# Tuning a minibinder against a bacterial corrinoid adenosyltransferase

The surface this minibinder covered on a bacterial corrinoid adenosyltransferase had two parts: helices carrying acidic and basic patches, and a loop with exposed hydrophobic side chains.

Target sequence: MKIYTKTGDDGTTGLFSGDRVLKSSLRVEAYGTIDELNSVLGIISSFETENKMKEPVRKIQNLLFNLGSDLATPFHSKMSNKIVRIKNEDIEWLENQIDDYENELPSLKNFILPGGTIISAYFHNARTVCRRAERLAVKLSQEEKLNDVLIKFLNRLSDLLFVMARYANHLAAVEDVKWEK

Starting binder: SDEEAVRLLIRYALEGDVLPDEELARRGVDSERVFERLVEIEAEARESGDPELRRAAKYALRQLQAVFDEIH

Here is the predicted structure of the unmutated complex.
Amino acid sequence: MKIYTKTGDDGTTGLFSGDRVLKSSLRVEAYGTIDELNSVLGIISSFETENKMKEPVRKIQNLLFNLGSDLATPFHSKMSNKIVRIKNEDIEWLENQIDDYENELPSLKNFILPGGTIISAYFHNARTVCRRAERLAVKLSQEEKLNDVLIKFLNRLSDLLFVMARYANHLAAVEDVKWEK
Amino acid sequence: SDEEAVRLLIRYALEGDVLPDEELARRGVDSERVFERLVEIEAEARESGDPELRRAAKYALRQLQAVFDEIH
């Protein structure tokens, strides 16, 4: 690399940036996205809602911390016995939460847009970040062995976040925003 | 075809599996028609007292909504 050999320094590293992006690997992107998701849930939690979503949101935040550690810790690492990994029981908990909220919601009849209450909009934001995390985990799983249940967990979590967004509107007696062509 | 997409979404929902996003996209379906068909299935399952199918249809609707959102 010699852009500035013109510059007198053949080694200006900015000009060979292709290899230098290795430090932003899929693994770093994946658990960084999990951290972002957890931050959005932190925003939701800051509204101090006194409803049945309060404890579940906190539990999701704890599960996401564990998921981040799980993602960051290969099975052969000696750190494996010091972290909590995501389990099938955690997915079952998500599925039970979805069912419980769905029992209180009207049937979905139309495509909807993010919106309604501000809290619903943030749940939709969290949902989209969760789906990005799922896509990154899928890509990472093609290169490295991951805990088998992580991708299913993220898939169910994005589904729960959609349901909670609807539930936030429902509690406020605000209709979901219908998509109109 | 739209009918194949409906059947696929319901099958994955009943089995508790994750449908890869690209499987639905590869089929080139009319999302609105698939959505309408799933709404009909949910209503039919409710009337016939089939809670497993109703739950599957509700899940399928949310999955289709999620793919639809990513287009926008």
């Amino acid at each position: 690399m010699k852009i500035y050999t013109k510059t007198g320094d053949d080694g200006t590293t900015g000009l060979f940036s292709g290899d230098r992006v290795l430090k932003s690997s899929l693994r770093v992107e994946a658990y960084g996205t999990i951290d972002e998701l957890n931050s959005v849930l932190g925003i939701i939690s800051s509204f101090e809602t006194e409803n049945k979503m309060k404890e579940p949101v906190r539990k999701i935040q704890n599960l996401l911390f564990n998921l981040g550690s799980d993602l960051a810790t290969p099975f052969h690492s000696k750190m494996s016995n010091k972290i909590v990994r995501i389990k099938n029981e955690d997915i079952e908990w998500l599925e039970n939460q979805i069912d419980d909220y769905e029992n209180e919601l009207p049937s979905l009849k139309n495509f909807i847009l993010p919106g309604g209450t501000i809290i619903s909009a943030y749940f939709h934001n969290a949902r989209t970040v969760c789906r990005r995390a799922e896509r990154l985990a899928v890509k990472l799983s093609q290169e490295e062995k991951l805990n088998d249940v992580l991708i299913k967990f993220l898939n169910r979590l994005s589904d729960l976040l959609f349901v909670m967004a609807r539930y936030a509107n429902h509690l406020a007696a605000v209709e979901d925003v219908k998509w109109e062509k | 075809s739209d009918e194949e997409a409906v059947r696929l979404l319901i099958r994955y929902a009943l089995e508790g599996d994750v449908l890869p996003d690209e499987e639905l996209a590869r089929r080139g379906v009319d999302s609105e028609r698939v959505f309408e068909r799933l709404v009909e299935i949910e209503a039919e399952a409710r009337e016939s007292g089939d809670p497993e199918l109703r739950r599957a249809a509700k899940y399928a609707l949310r999955q289709l909504q999620a793919v639809f959102d990513e287009i926008h």

All structures and binding changes here were computationally predicted, not measured. Residues numbered up to 72 are the binder's, and higher numbers are the target's. Each trial was built on, and compared with, the current lead, initially the starting binder.

## Trial 1: E32D, E42K, Y59W, V67I

Predicted affinity fell sharply with these replacements. Y59 had hydrogen-bonded to target N155 and R156, whereas tryptophan, lacking the hydroxyl, only rested against R156. K42 lost the hydrogen bond to S107, and the shorter D32 kept its K181 salt bridge but left W179. Any of these losses could have contributed.

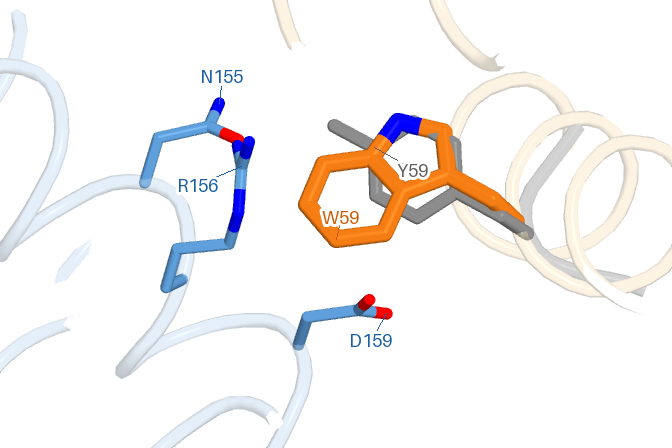
Y59W beside target N155, R156 and D159, with the old side chain gray, the new one orange and target residues blue. Here and below, any dashes link polar atoms that lie close in one sampled model; the discussion ignores those that don't recur across predictions.

## Trial 2: E32Q, L64A, Q65E

This variant was a poorer predicted binder. Alanine could not reach target F111 as L64 had, and neutral Q32 gave up W179 and the K181 salt bridge for F111. E65 retained the hydrogen bond to the I112 backbone, but its charge probably suited these hydrophobic surroundings poorly.

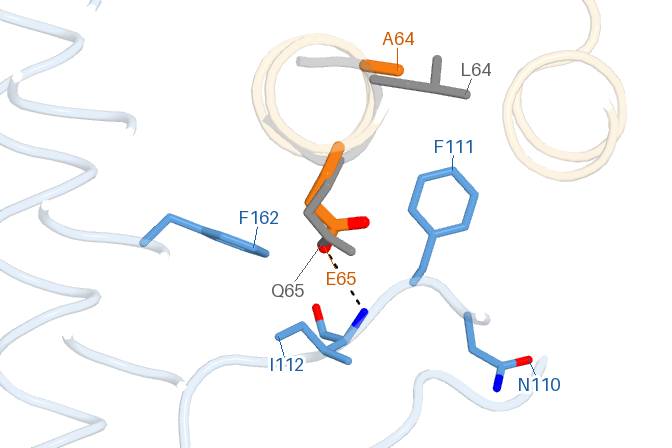
Q65E and L64A with target F111, I112 and F162.

## Trial 3: V18S, S31F, R62H, F68I

The combination came out behind in the prediction. R62 had formed salt bridges with target E102 and D159, and the shorter, mostly neutral histidine formed neither, though it hydrogen-bonded to E102. I68 lost W179, while S18 moved from K152 and N155 to E134.

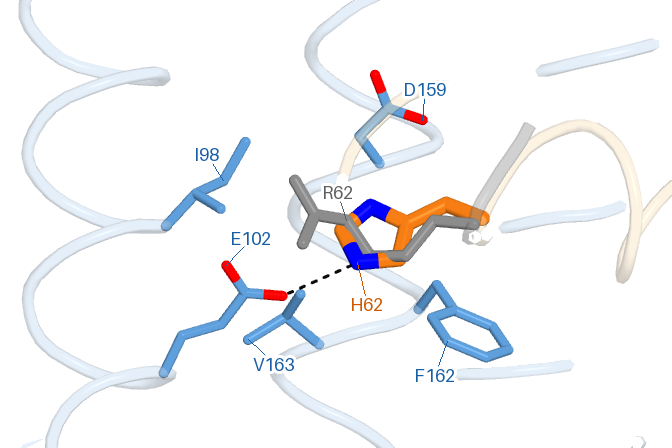
R62H among target E102, D159, F162 and V163.

## Trial 4: E22D, A43E, K58R

Predicted affinity rose, making this the current lead. R58 kept lysine's salt bridge to target E102, and its guanidinium, richer in hydrogen-bond donors, also reached S107 and the backbone of E102 and L105. E43 added a salt bridge to K109, while D22 had no stable contact. Either gain might explain the result.

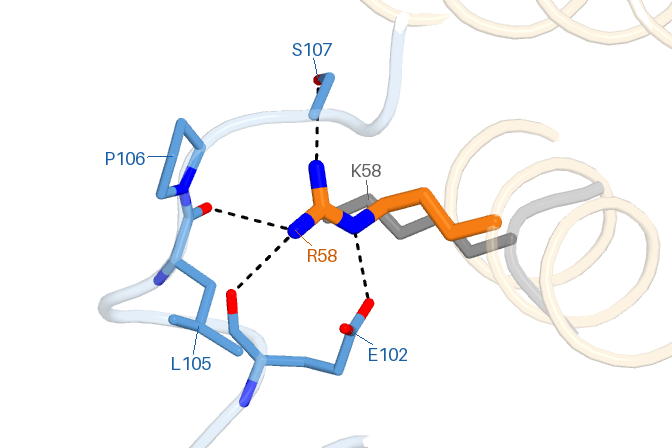
K58R next to target E102, L105 and S107.

## Trial 5: G16D, V39L, R62M, F68M

Together, these replacements were expected to hurt. M62 preserved packing against target F162 and V163 without arginine's salt bridges, suggesting that hydrophobic contact alone was insufficient there. D16 also placed a negative charge near E95, and M68 lost W179.

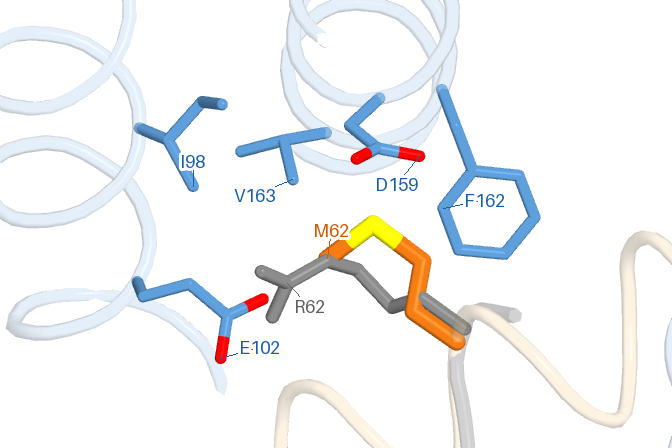
R62M with target E102, D159, F162 and V163.

## Trial 6: D17M, A66V

Predicted affinity was essentially unchanged, so neither replacement was kept. Valine sat more fully against target R131 than alanine had, but binder E70 stopped packing there, perhaps cancelling the gain. Position 17 only grazed R156 either way.

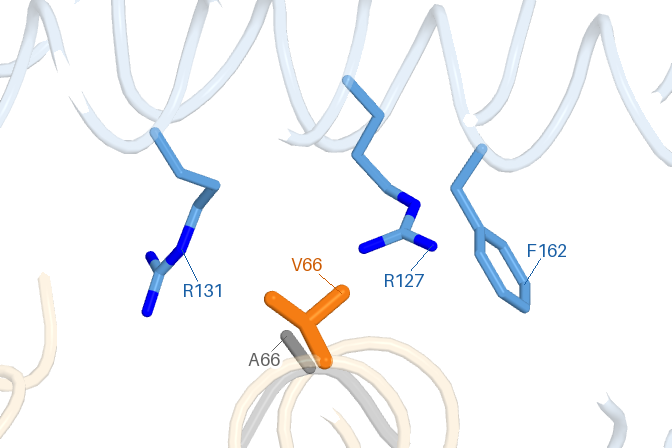
A66V near target R127, R131 and F162.

## Trial 7: E42A, R54V, D69M

This set had lower predicted affinity than the current lead. A42 could not hydrogen-bond to target S107, and binder R58 lost its bonds to the target backbone. M69 exchanged the R127 salt bridge for packing against L113, a trade whose own effect could not be separated.

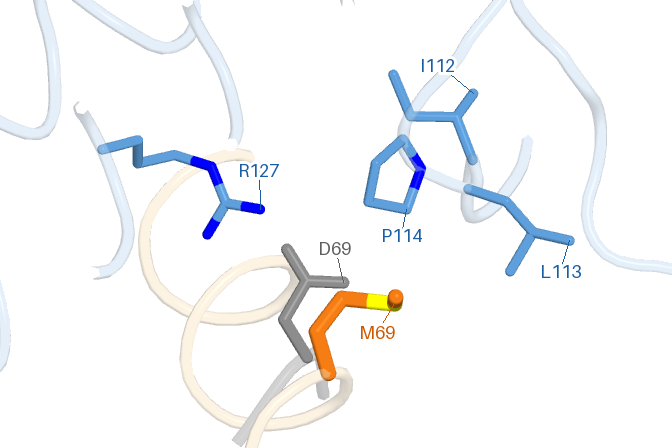
D69M alongside target L113, P114 and R127.

## Trial 8: E36R, A60T, Q65N, D69L

This variant came out ahead in the prediction and became the current lead. L69 gave up the salt bridge to target R127 and settled against L113 and P114, a nonpolar patch plausibly suited to leucine. The shorter N65 kept the I112 backbone hydrogen bond. R36 and T60 came along without making steady target contacts.

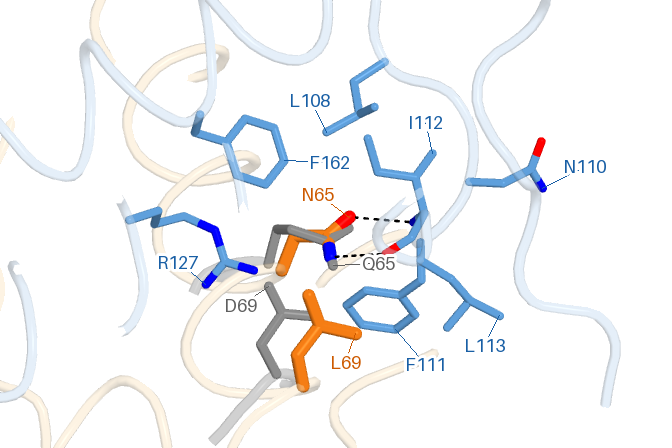
Q65N and D69L with target F111, I112, L113 and R127.

## Trial 9: D21H, E23Q, D30N

Predicted affinity fell when these acids were replaced. D21 had formed a salt bridge with target R131, which histidine merely brushed. Positions 23 and 30 had no lasting contacts, although removing their charges may have weakened longer-range attraction to the target's basic patch.

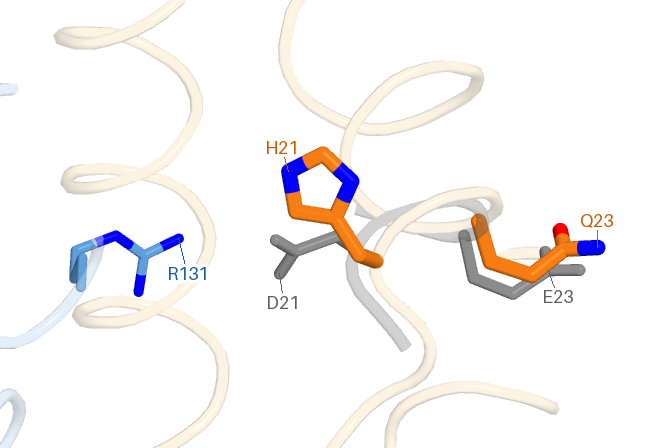
D21H and E23Q shown with target R131.

## Trial 10: D21W, R62K, V67Q, E70I

The result was a much poorer predicted binder. W21 and I70 removed salt bridges to target R131, and I70 also the one to R135, while Q67 added only a hydrogen bond to R131. K62 still paired with E102 and D159, so the abandoned basic patch seemed the likelier cause, though lysine was never tested alone.

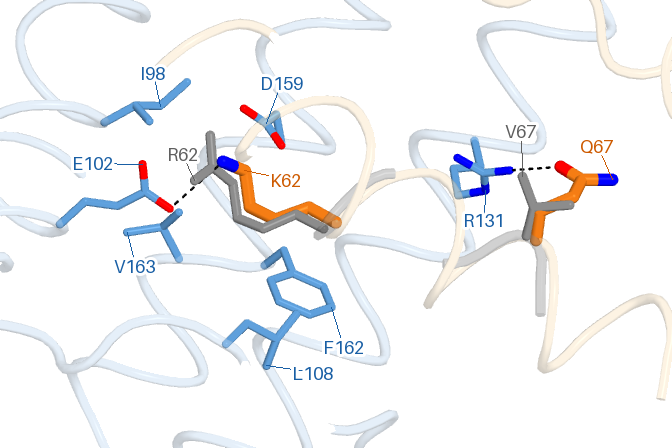
R62K and V67Q with target E102, R131, D159 and F162.

## Trial 11: D21H, N65Q, L69D

Predicted affinity was far lower here. H21 swapped the target R131 salt bridge for a hydrogen bond to E134. Positions 65 and 69 reverted to their starting residues, with D69 regaining R127 but leaving L113 and P114. That was consistent with N65 and L69 being useful, without isolating either.

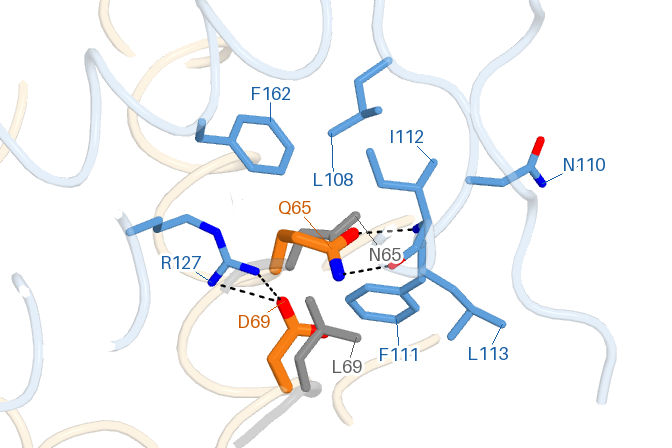
N65Q and L69D beside target F111, I112, L113 and R127.

## Trial 12: F35V, E42D, R54T, R62Y

The prediction put this variant far behind. Y62 packed broadly and hydrogen-bonded to target E102, but offered no charge to pair with E102 or D159. The small V35 held F111 while losing K109 and N110, which phenylalanine had covered. D42 kept the S107 hydrogen bond.

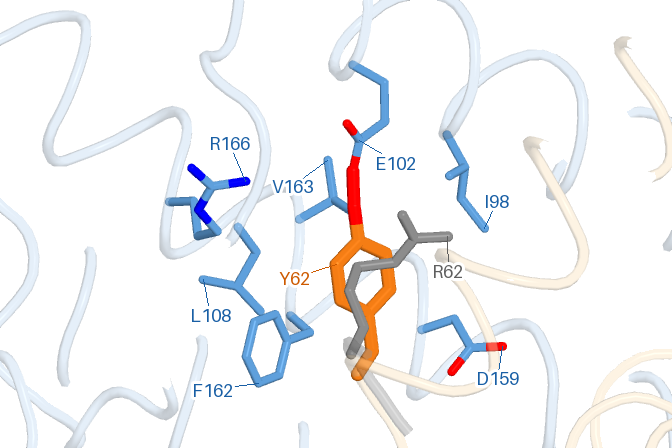
R62Y amid target E102, L108, D159 and F162.

## Trial 13: D21H, G28Y

This pair gave a better predicted binder and was carried forward. Neither new side chain touched the target consistently. As position 21 released target R131, binder D22 took over the salt bridge, a handover not seen in the earlier D21H trials. That may have made histidine tolerable, but the contacts did not explain the gain: binder R26 approached the like-charged R131 and R135, and G16 lost its backbone hydrogen bonds.

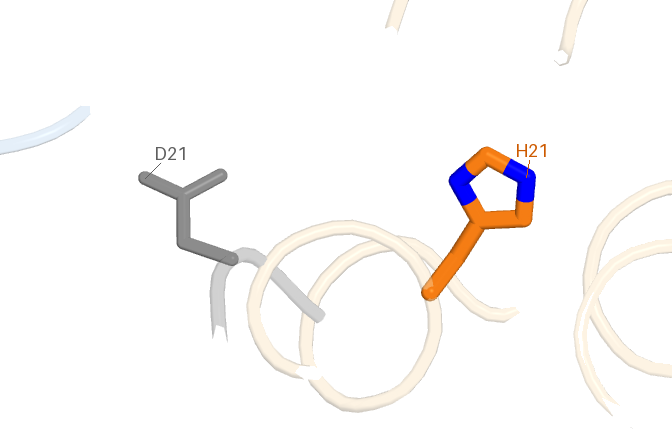
D21H with the old binder laid onto the new pose and no target residue close enough to draw.

## Trial 14: G16W, R26Y, V29Y, E42G

These replacements lowered predicted affinity. W16 gained packing against target K152 and R156, and Y26 removed a positive charge near R131 and R135. Apparently the losses mattered more: G42 dropped the S107 hydrogen bond, and the D22 and E43 salt bridges disappeared. Glycine may also have destabilized its helix.

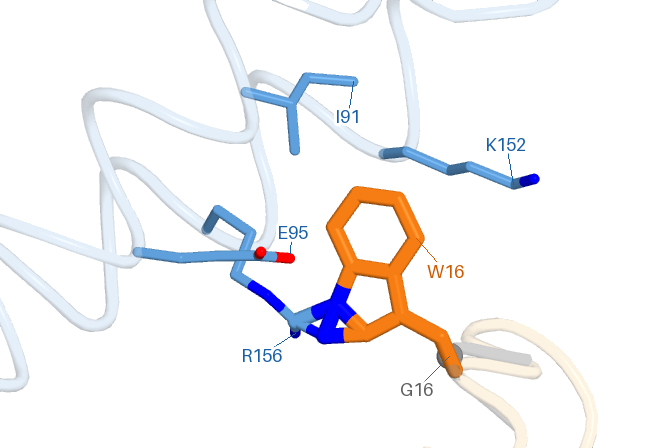
G16W near target E95, K152 and R156.

## Trial 15: D22E, E40A, N65Q, F68H

This set came out behind the current lead in the prediction. Q65 added contacts with target L108 and N110, and H68 still lay against F111 and W179, so lost contacts offered little explanation. Possibly histidine was too polar for that aromatic patch, or E22, while still paired with R131, sat too near the acidic E134.

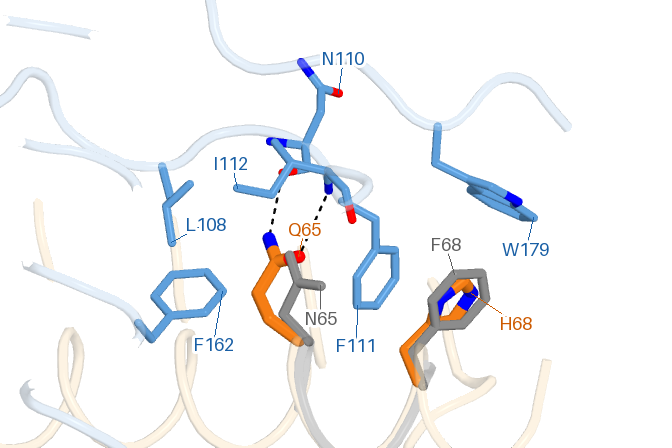
N65Q and F68H with target N110, F111, I112 and W179.

## The resulting design

The best design came from trial 13 and had far higher predicted affinity than the start. It carried D21H, E22D, G28Y, E36R, A43E, K58R, A60T, Q65N and D69L.

Final binder: SDEEAVRLLIRYALEGDVLPHDELARRYVDSERVFRRLVEIEEEARESGDPELRRAARYTLRQLNAVFLEIH

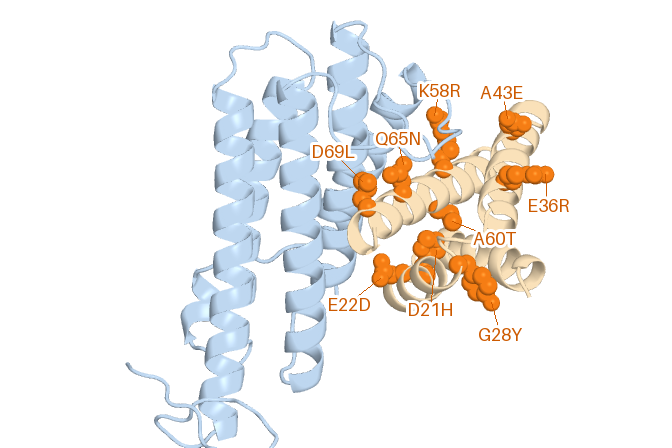
The final complex, with the target pale blue, the binder pale orange and side chains that differ from the start as orange spheres.

## What this target wants from a binder

Because replacements came in groups, these preferences are inferences. On the target's helices, the predictions favored complementary charges: arginines at binder positions 58 and 62 facing the E102 and D159 patch, and acids at 70 and at 21 or 22 facing the R131 and R135 patch. Tyrosine at 59 supplied a hydrogen bond to N155.

Along the target's loop, they favored phenylalanines at 35 and 68 and leucine at 64 around F111, asparagine at 65 for the I112 backbone, and leucine at 69 on L113 and P114. Glutamates at 42 and 43 engaged S107 and K109.

The changes to avoid were replacing R62, E42 or F68, and leaving R131 without an acidic partner. Every variant that did so was a poorer predicted binder, even when it gained packing.